Biochemist: The target is a zinc finger CGNR domain-containing protein from Hyphomicrobiales.

Its sequence: MNKRDYALPSGKGLPELLANTYDVALPQPELMATADDLGRFLETAAIPFEHSISKDDLEEVHAVREQVRAVFLSTSGAEAMKCLNVLLNNVKPELRVQEVDDKSSLQLVPVISDKIAENVRSVVAIALAKVVERLGFDRLRACEADPCRDLFIDTSKKGSRRFCSPRCASRTHVSTFRRRHAS

The starting minibinder, 69 residues long: MFKLTEEDLEYAKSLLEKFKEARAKVEEDDDAWDEFEKALEALLNVLDQFDDDPRFDALRKEFMKEIEE

Predicted complex (target, then binder):
Amino acid sequence: MNKRDYALPSGKGLPELLANTYDVALPQPELMATADDLGRFLETAAIPFEHSISKDDLEEVHAVREQVRAVFLSTSGAEAMKCLNVLLNNVKPELRVQEVDDKSSLQLVPVISDKIAENVRSVVAIALAKVVERLGFDRLRACEADPCRDLFIDTSKKGSRRFCSPRCASRTHVSTFRRRHAS
Amino acid sequence: MFKLTEEDLEYAKSLLEKFKEARAKVEEDDDAWDEFEKALEALLNVLDQFDDDPRFDALRKEFMKEIEE
């Protein structure tokens, strides 16, 4: 099979997945510490690779992750835009017509590369840019549950989601309720 | 006791079912998130109103199992 015949994934959910491989709430925050960890990430993300993963590959993917995290952690729309454009630098997608919701749609799609970090960057940067174009930078958030600091994207119509998961929301609501009714 | 407490228990049971349904929906549809949080908050309020009432013990136990997921 020719590796240039591969299609890279759409990247939906992958900006968050990559960003959360670093968890500041933990004593050891680096969750993608080894080449094996990067391999599991690539498999989960459906990003192909054909060679053994080097220490340089891992370091380069960490650098991409830090750029993705910078977009989420920005404190203004202007800062977020600057960070996103840094992430998008030298990303050069192809144009394709694809069916979306039973209609032909013009899409920007990532181009496969022999470099793992370039594939990761292209997939997550394009996905993040599309989400921001549709929803705005204010939908990129950190979980409000203590001690969770997971990053997530609020895609709800109301745009009022505060937690990365139902588990975090349940735990926080129960805790807040108990504090208000303690005595 | 009058009918009031029995109706409140049935209401709390319905809130638990709505909570479970909305929690499952948020995995596929972020728009269910508001319904999920509203159901959770309503259930907490009812359980607090009847805190220490043993007729709600089974429901409280089921609820605690659900939030540990």

Where do they meet?

Structural biologist: Mainly along the target's helix from P166 to H181 and the loop before it, with the binder's second helix supplying most contacts. All structures and changes in binding here come from computation, not measurement.

Biochemist: What does D to N at position 29 of the binder do?

Structural biologist: D29 sits in a loop without steady target contact. By the model, the mutant is about as likely to bind, so the starting design remains our template, the best so far. N29 makes no lasting contact either.

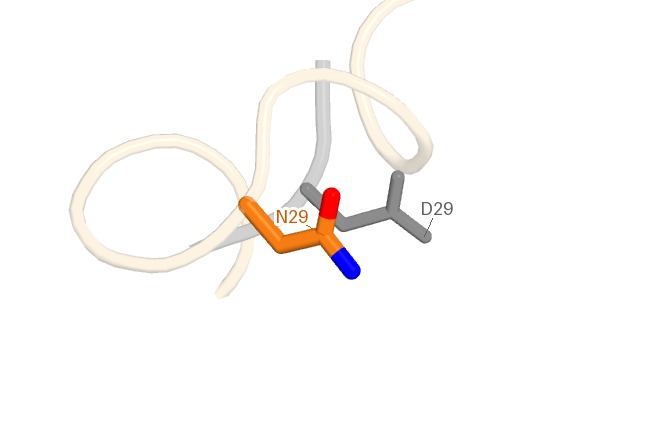
D to N at position 29, old side chain gray and new orange; target residues, blue in close-ups, are too distant to appear. Throughout, dashed lines are the polar contacts of just the one model drawn; only those that persist from model to model count as bonds in the text.

Biochemist: And F to Y at position 63?

Structural biologist: F63, in the third helix, rests against the target's V174. This mutant is predicted to be far less likely to bind. It has no reliable pose; perhaps the added hydroxyl suits this nonpolar contact poorly.

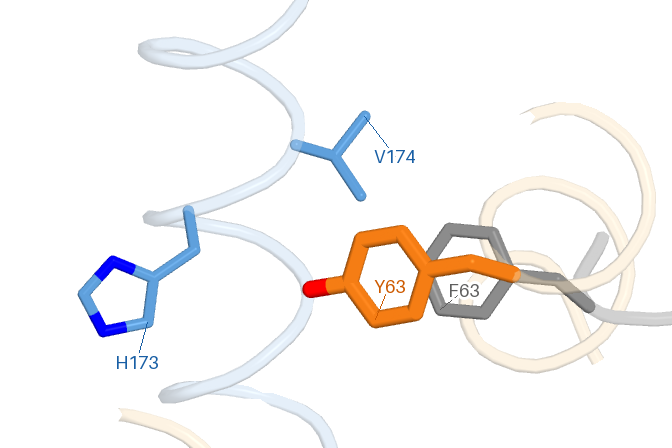
F to Y at position 63, with target H173 and V174.

Biochemist: L to N at position 40?

Structural biologist: L40, in the second helix, lies against the target's S170 and H173. Binding becomes less likely, by the model. No convincing complex emerges, possibly because polar asparagine cannot replace leucine's hydrophobic packing.

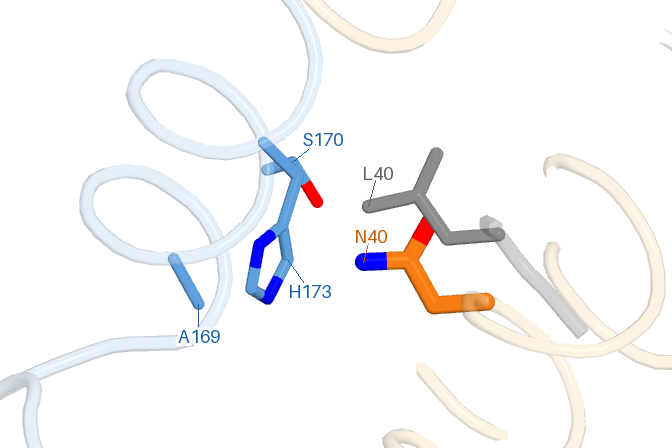
L to N at position 40, with target A169, S170 and H173.

Biochemist: What about W to Y at position 33?

Structural biologist: W33, on the same helix, spans the target's R161, F163, S165 and P166. The model finds the mutant far less likely to bind and cannot place it confidently. Tyrosine's smaller ring probably covers too little of that patch.

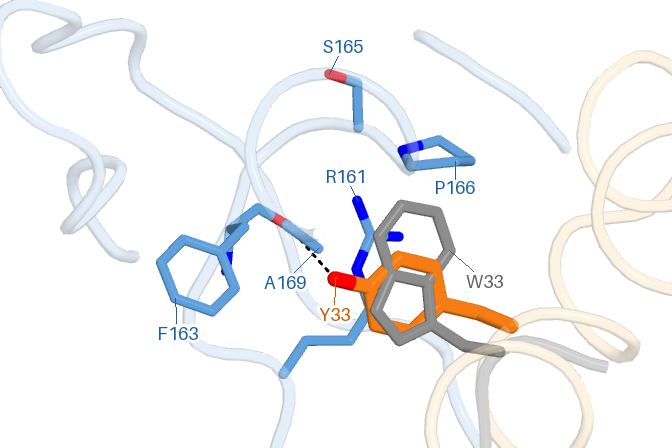
W to Y at position 33, with target R161, F163 and P166.

Biochemist: L to Y at position 44?

Structural biologist: L44, further along, nestles against the target's H173, V174 and F177. With tyrosine, predicted binding is less likely. The placement is uncertain, but a rigid ring may be too bulky here.

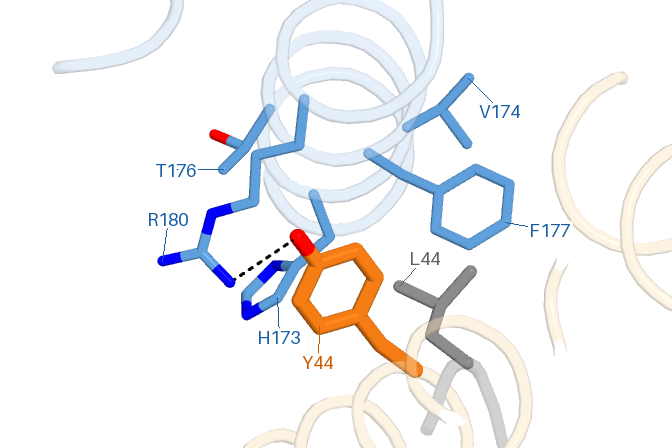
L to Y at position 44, with target H173, V174 and F177.

Biochemist: And L to Y at position 40?

Structural biologist: The template, still unedited, has leucine against the target's S170 and H173. This mutant is far less likely to bind, by the model, and lacks a dependable pose. Taken with asparagine, that suggests both size and hydrophobicity matter.

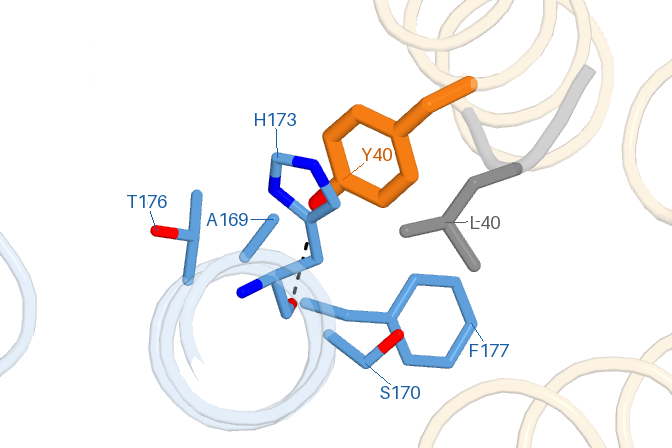
L to Y at position 40, with target S170, H173 and F177.

Biochemist: M to Y at position 64?

Structural biologist: M64, in the third helix, grazes the target's R178. The mutant is predicted to be more likely to bind and becomes the template. Y64 packs against the target's V174, plausibly burying more nonpolar surface, while binder W33 gains contact with target A169.

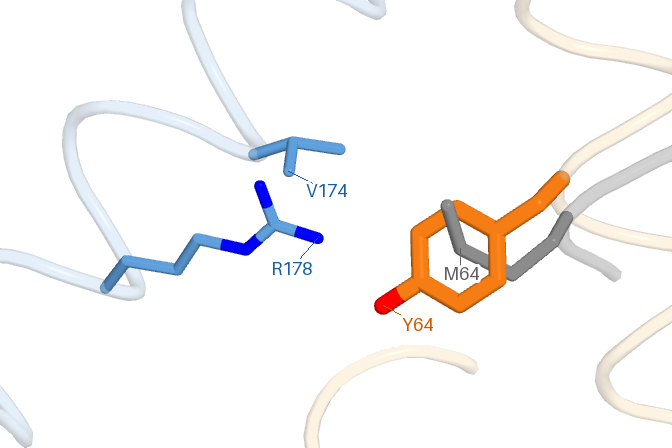
M to Y at position 64, with target V174 and R178.

Biochemist: How about D to G at position 48?

Structural biologist: D48, in the second helix, leans on the target's F177. Binding is more likely, by the model, and the edit is kept. Glycine hardly reaches F177, so the benefit may come from removing a charge beside that ring.

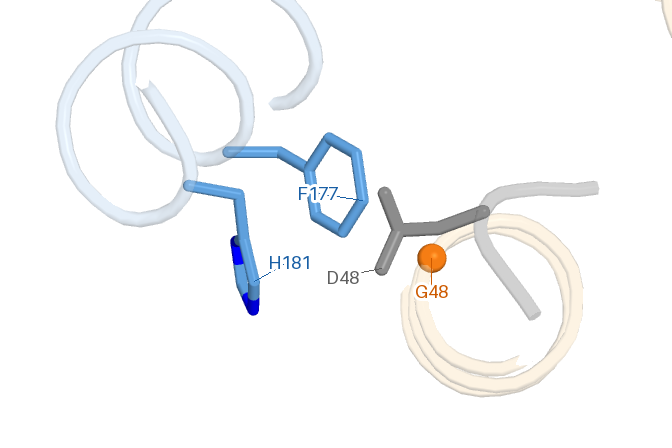
D to G at position 48, with target F177 and H181.

Biochemist: Take V to M at position 26, D to Q at position 31 and F to W at position 36 together.

Structural biologist: V26, in the first helix, touches target P166. In the second, F36 touches target P166 and A169, and D31 meets target K157, hydrogen-bonding to its backbone. The predicted likelihood of binding hardly changes, so the template stays. The new residues keep those packing partners, though Q31 lacks the hydrogen bond; similar packing may explain the tie.

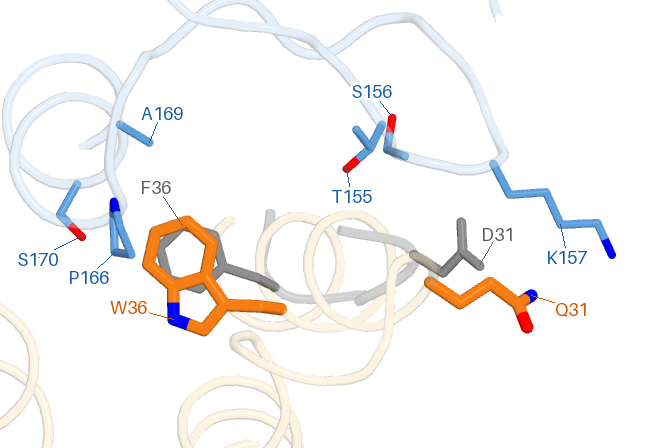
F to W at position 36 and D to Q at position 31, with target K157, P166 and A169.

Biochemist: What of V to I at position 26, F to Y at position 36 and E to N at position 37?

Structural biologist: V26 and F36 share the target's P166, while E37 touches its F163 and hydrogen-bonds to its H173. By the model, this mutant is far less likely to bind. Without a trustworthy pose, a buried hydroxyl or lost hydrogen bond is only a guess, and no single edit can be blamed.

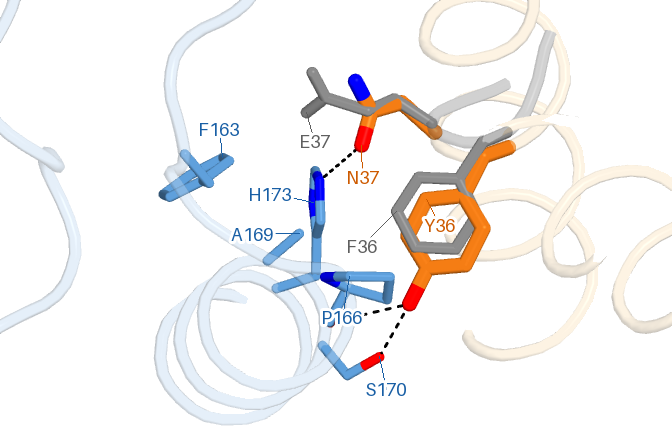
F to Y at position 36 and E to N at position 37, with target F163, P166 and H173.

Biochemist: E to R at position 7, I to A at position 67 and E to Q at position 69?

Structural biologist: E7, in the first helix, has no steady partner; I67, in the third, rests on target S170; terminal E69 brushes target R167. The model makes binding more likely, and all three edits enter the template. A67 lightly touches the target's R167, S170, R171 and V174, while R7 and Q69 behave like their predecessors. These contacts don't explain the gain.

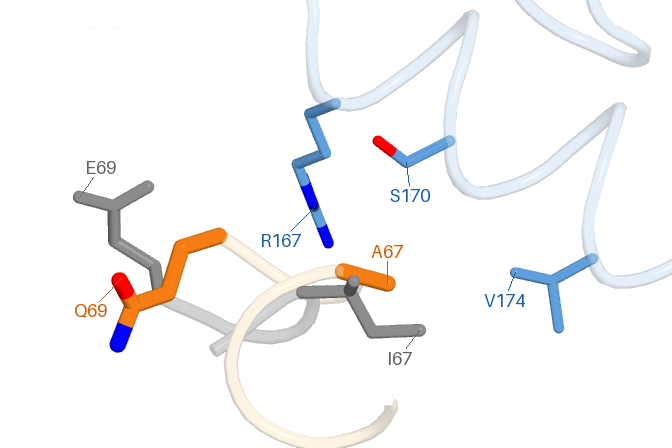
I to A at position 67 and E to Q at position 69, with target R167, S170 and V174.

Biochemist: E to A at position 41?

Structural biologist: E41, in the second helix, just reaches the target's H173. Predicted binding is about equally likely, leaving the template unchanged. Alanine loses that contact, which presumably contributes little.

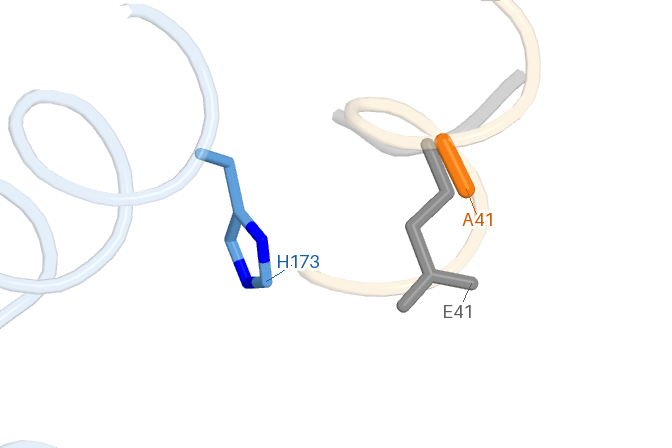
E to A at position 41, with target H173.

Biochemist: D to N at position 31, L to Y at position 47 and E to Q at position 68?

Structural biologist: D31 now forms a salt bridge with target K157, L47 skims target F177, and E68's backbone hydrogen-bonds to target R167. The mutant is less likely to bind, by the model. N31 merely brushes target T155, while the other two keep their contacts. The lost salt bridge might matter, but that edit isn't isolated.

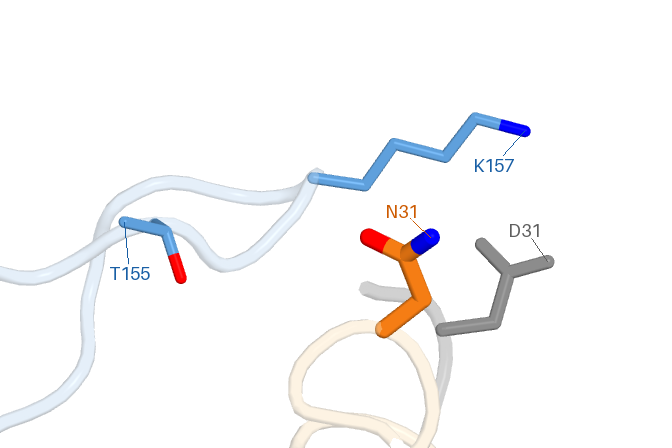
D to N at position 31, with target T155 and K157.

Biochemist: E to M at position 27?

Structural biologist: E27, in the first helix, has no persistent target contact. The model rates binding less likely. M27 has none either, and although binder W33 loses contact with target S156, the cause is unclear.

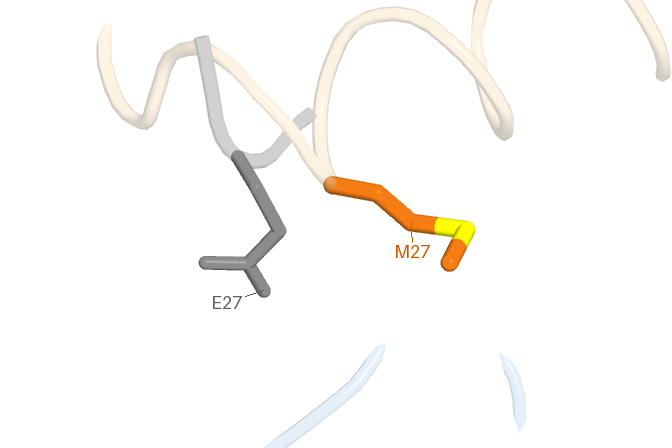
E to M at position 27, with the old binder overlaid on the new pose and no target residue nearby.

Biochemist: F to Y at position 19, D to S at position 31 and E to L at position 41?

Structural biologist: F19, in the first helix, grazes target S170, D31 pairs with target K157, and E41 brushes target H173. This mutant is predicted to be more likely to bind and becomes the template. Y19 hydrogen-bonds to S170, L41 packs against H173, and binder A67 settles onto S170. Together these may outweigh S31's loss of the salt bridge.

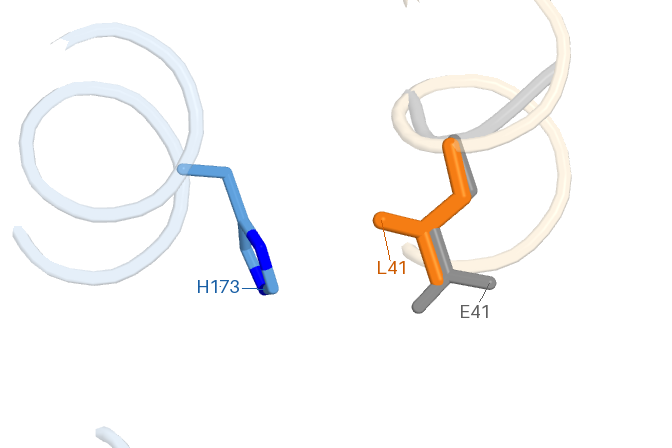
E to L at position 41, with target H173.

Biochemist: E to D at position 68?

Structural biologist: E68, in the third helix, hydrogen-bonds through its backbone to target R167. Binding is about as likely, by the model, so the template stands. The shorter D68 only skims target R167 and R171; its retained negative charge may suffice.

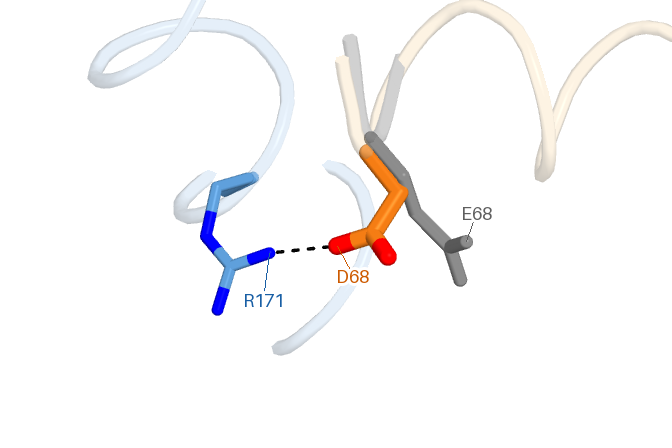
E to D at position 68, with target R171.

Biochemist: Which design comes out best?

Structural biologist: The template carrying R7, Y19, S31, L41, G48, Y64, A67 and Q69, predicted to be far more likely to bind than the start.

Its sequence: MFKLTERDLEYAKSLLEKYKEARAKVEEDDSAWDEFEKALLALLNVLGQFDDDPRFDALRKEFYKEAEQ

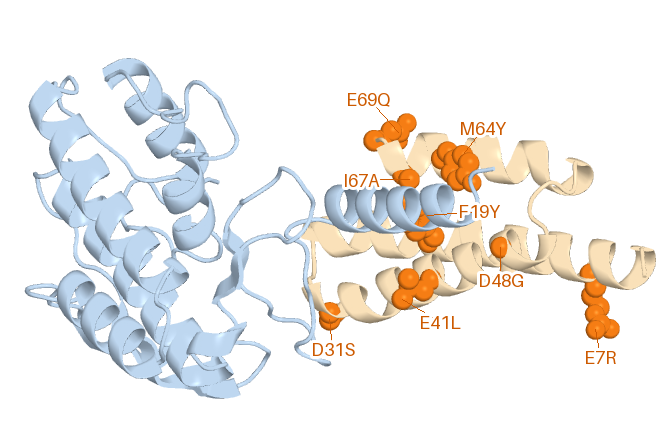
The final complex, target pale blue and binder pale orange, with side chains that differ from the start as orange spheres.

Biochemist: So what does this target want from a binder?

Structural biologist: The predictions favor a hydrophobic face: broad W33 over the target's F163 and P166, leucines at 40 and 44 around its H173, and aromatic F63 and Y64 against its V174. Nonpolar binder residues at 26 and 36 also cover P166, and glycine is preferred to aspartate at 48. Among polar contacts, binder D30 holds the target's T155 and R161. Binder Y19, L41 and A67 are favored, though only within combined edits.

The predictions argue against tyrosine at binder positions 33, 40, 44 and 63, asparagine at 40 and methionine at 27. They favor preserving the central packing and adding contacts where the binder only grazes the target.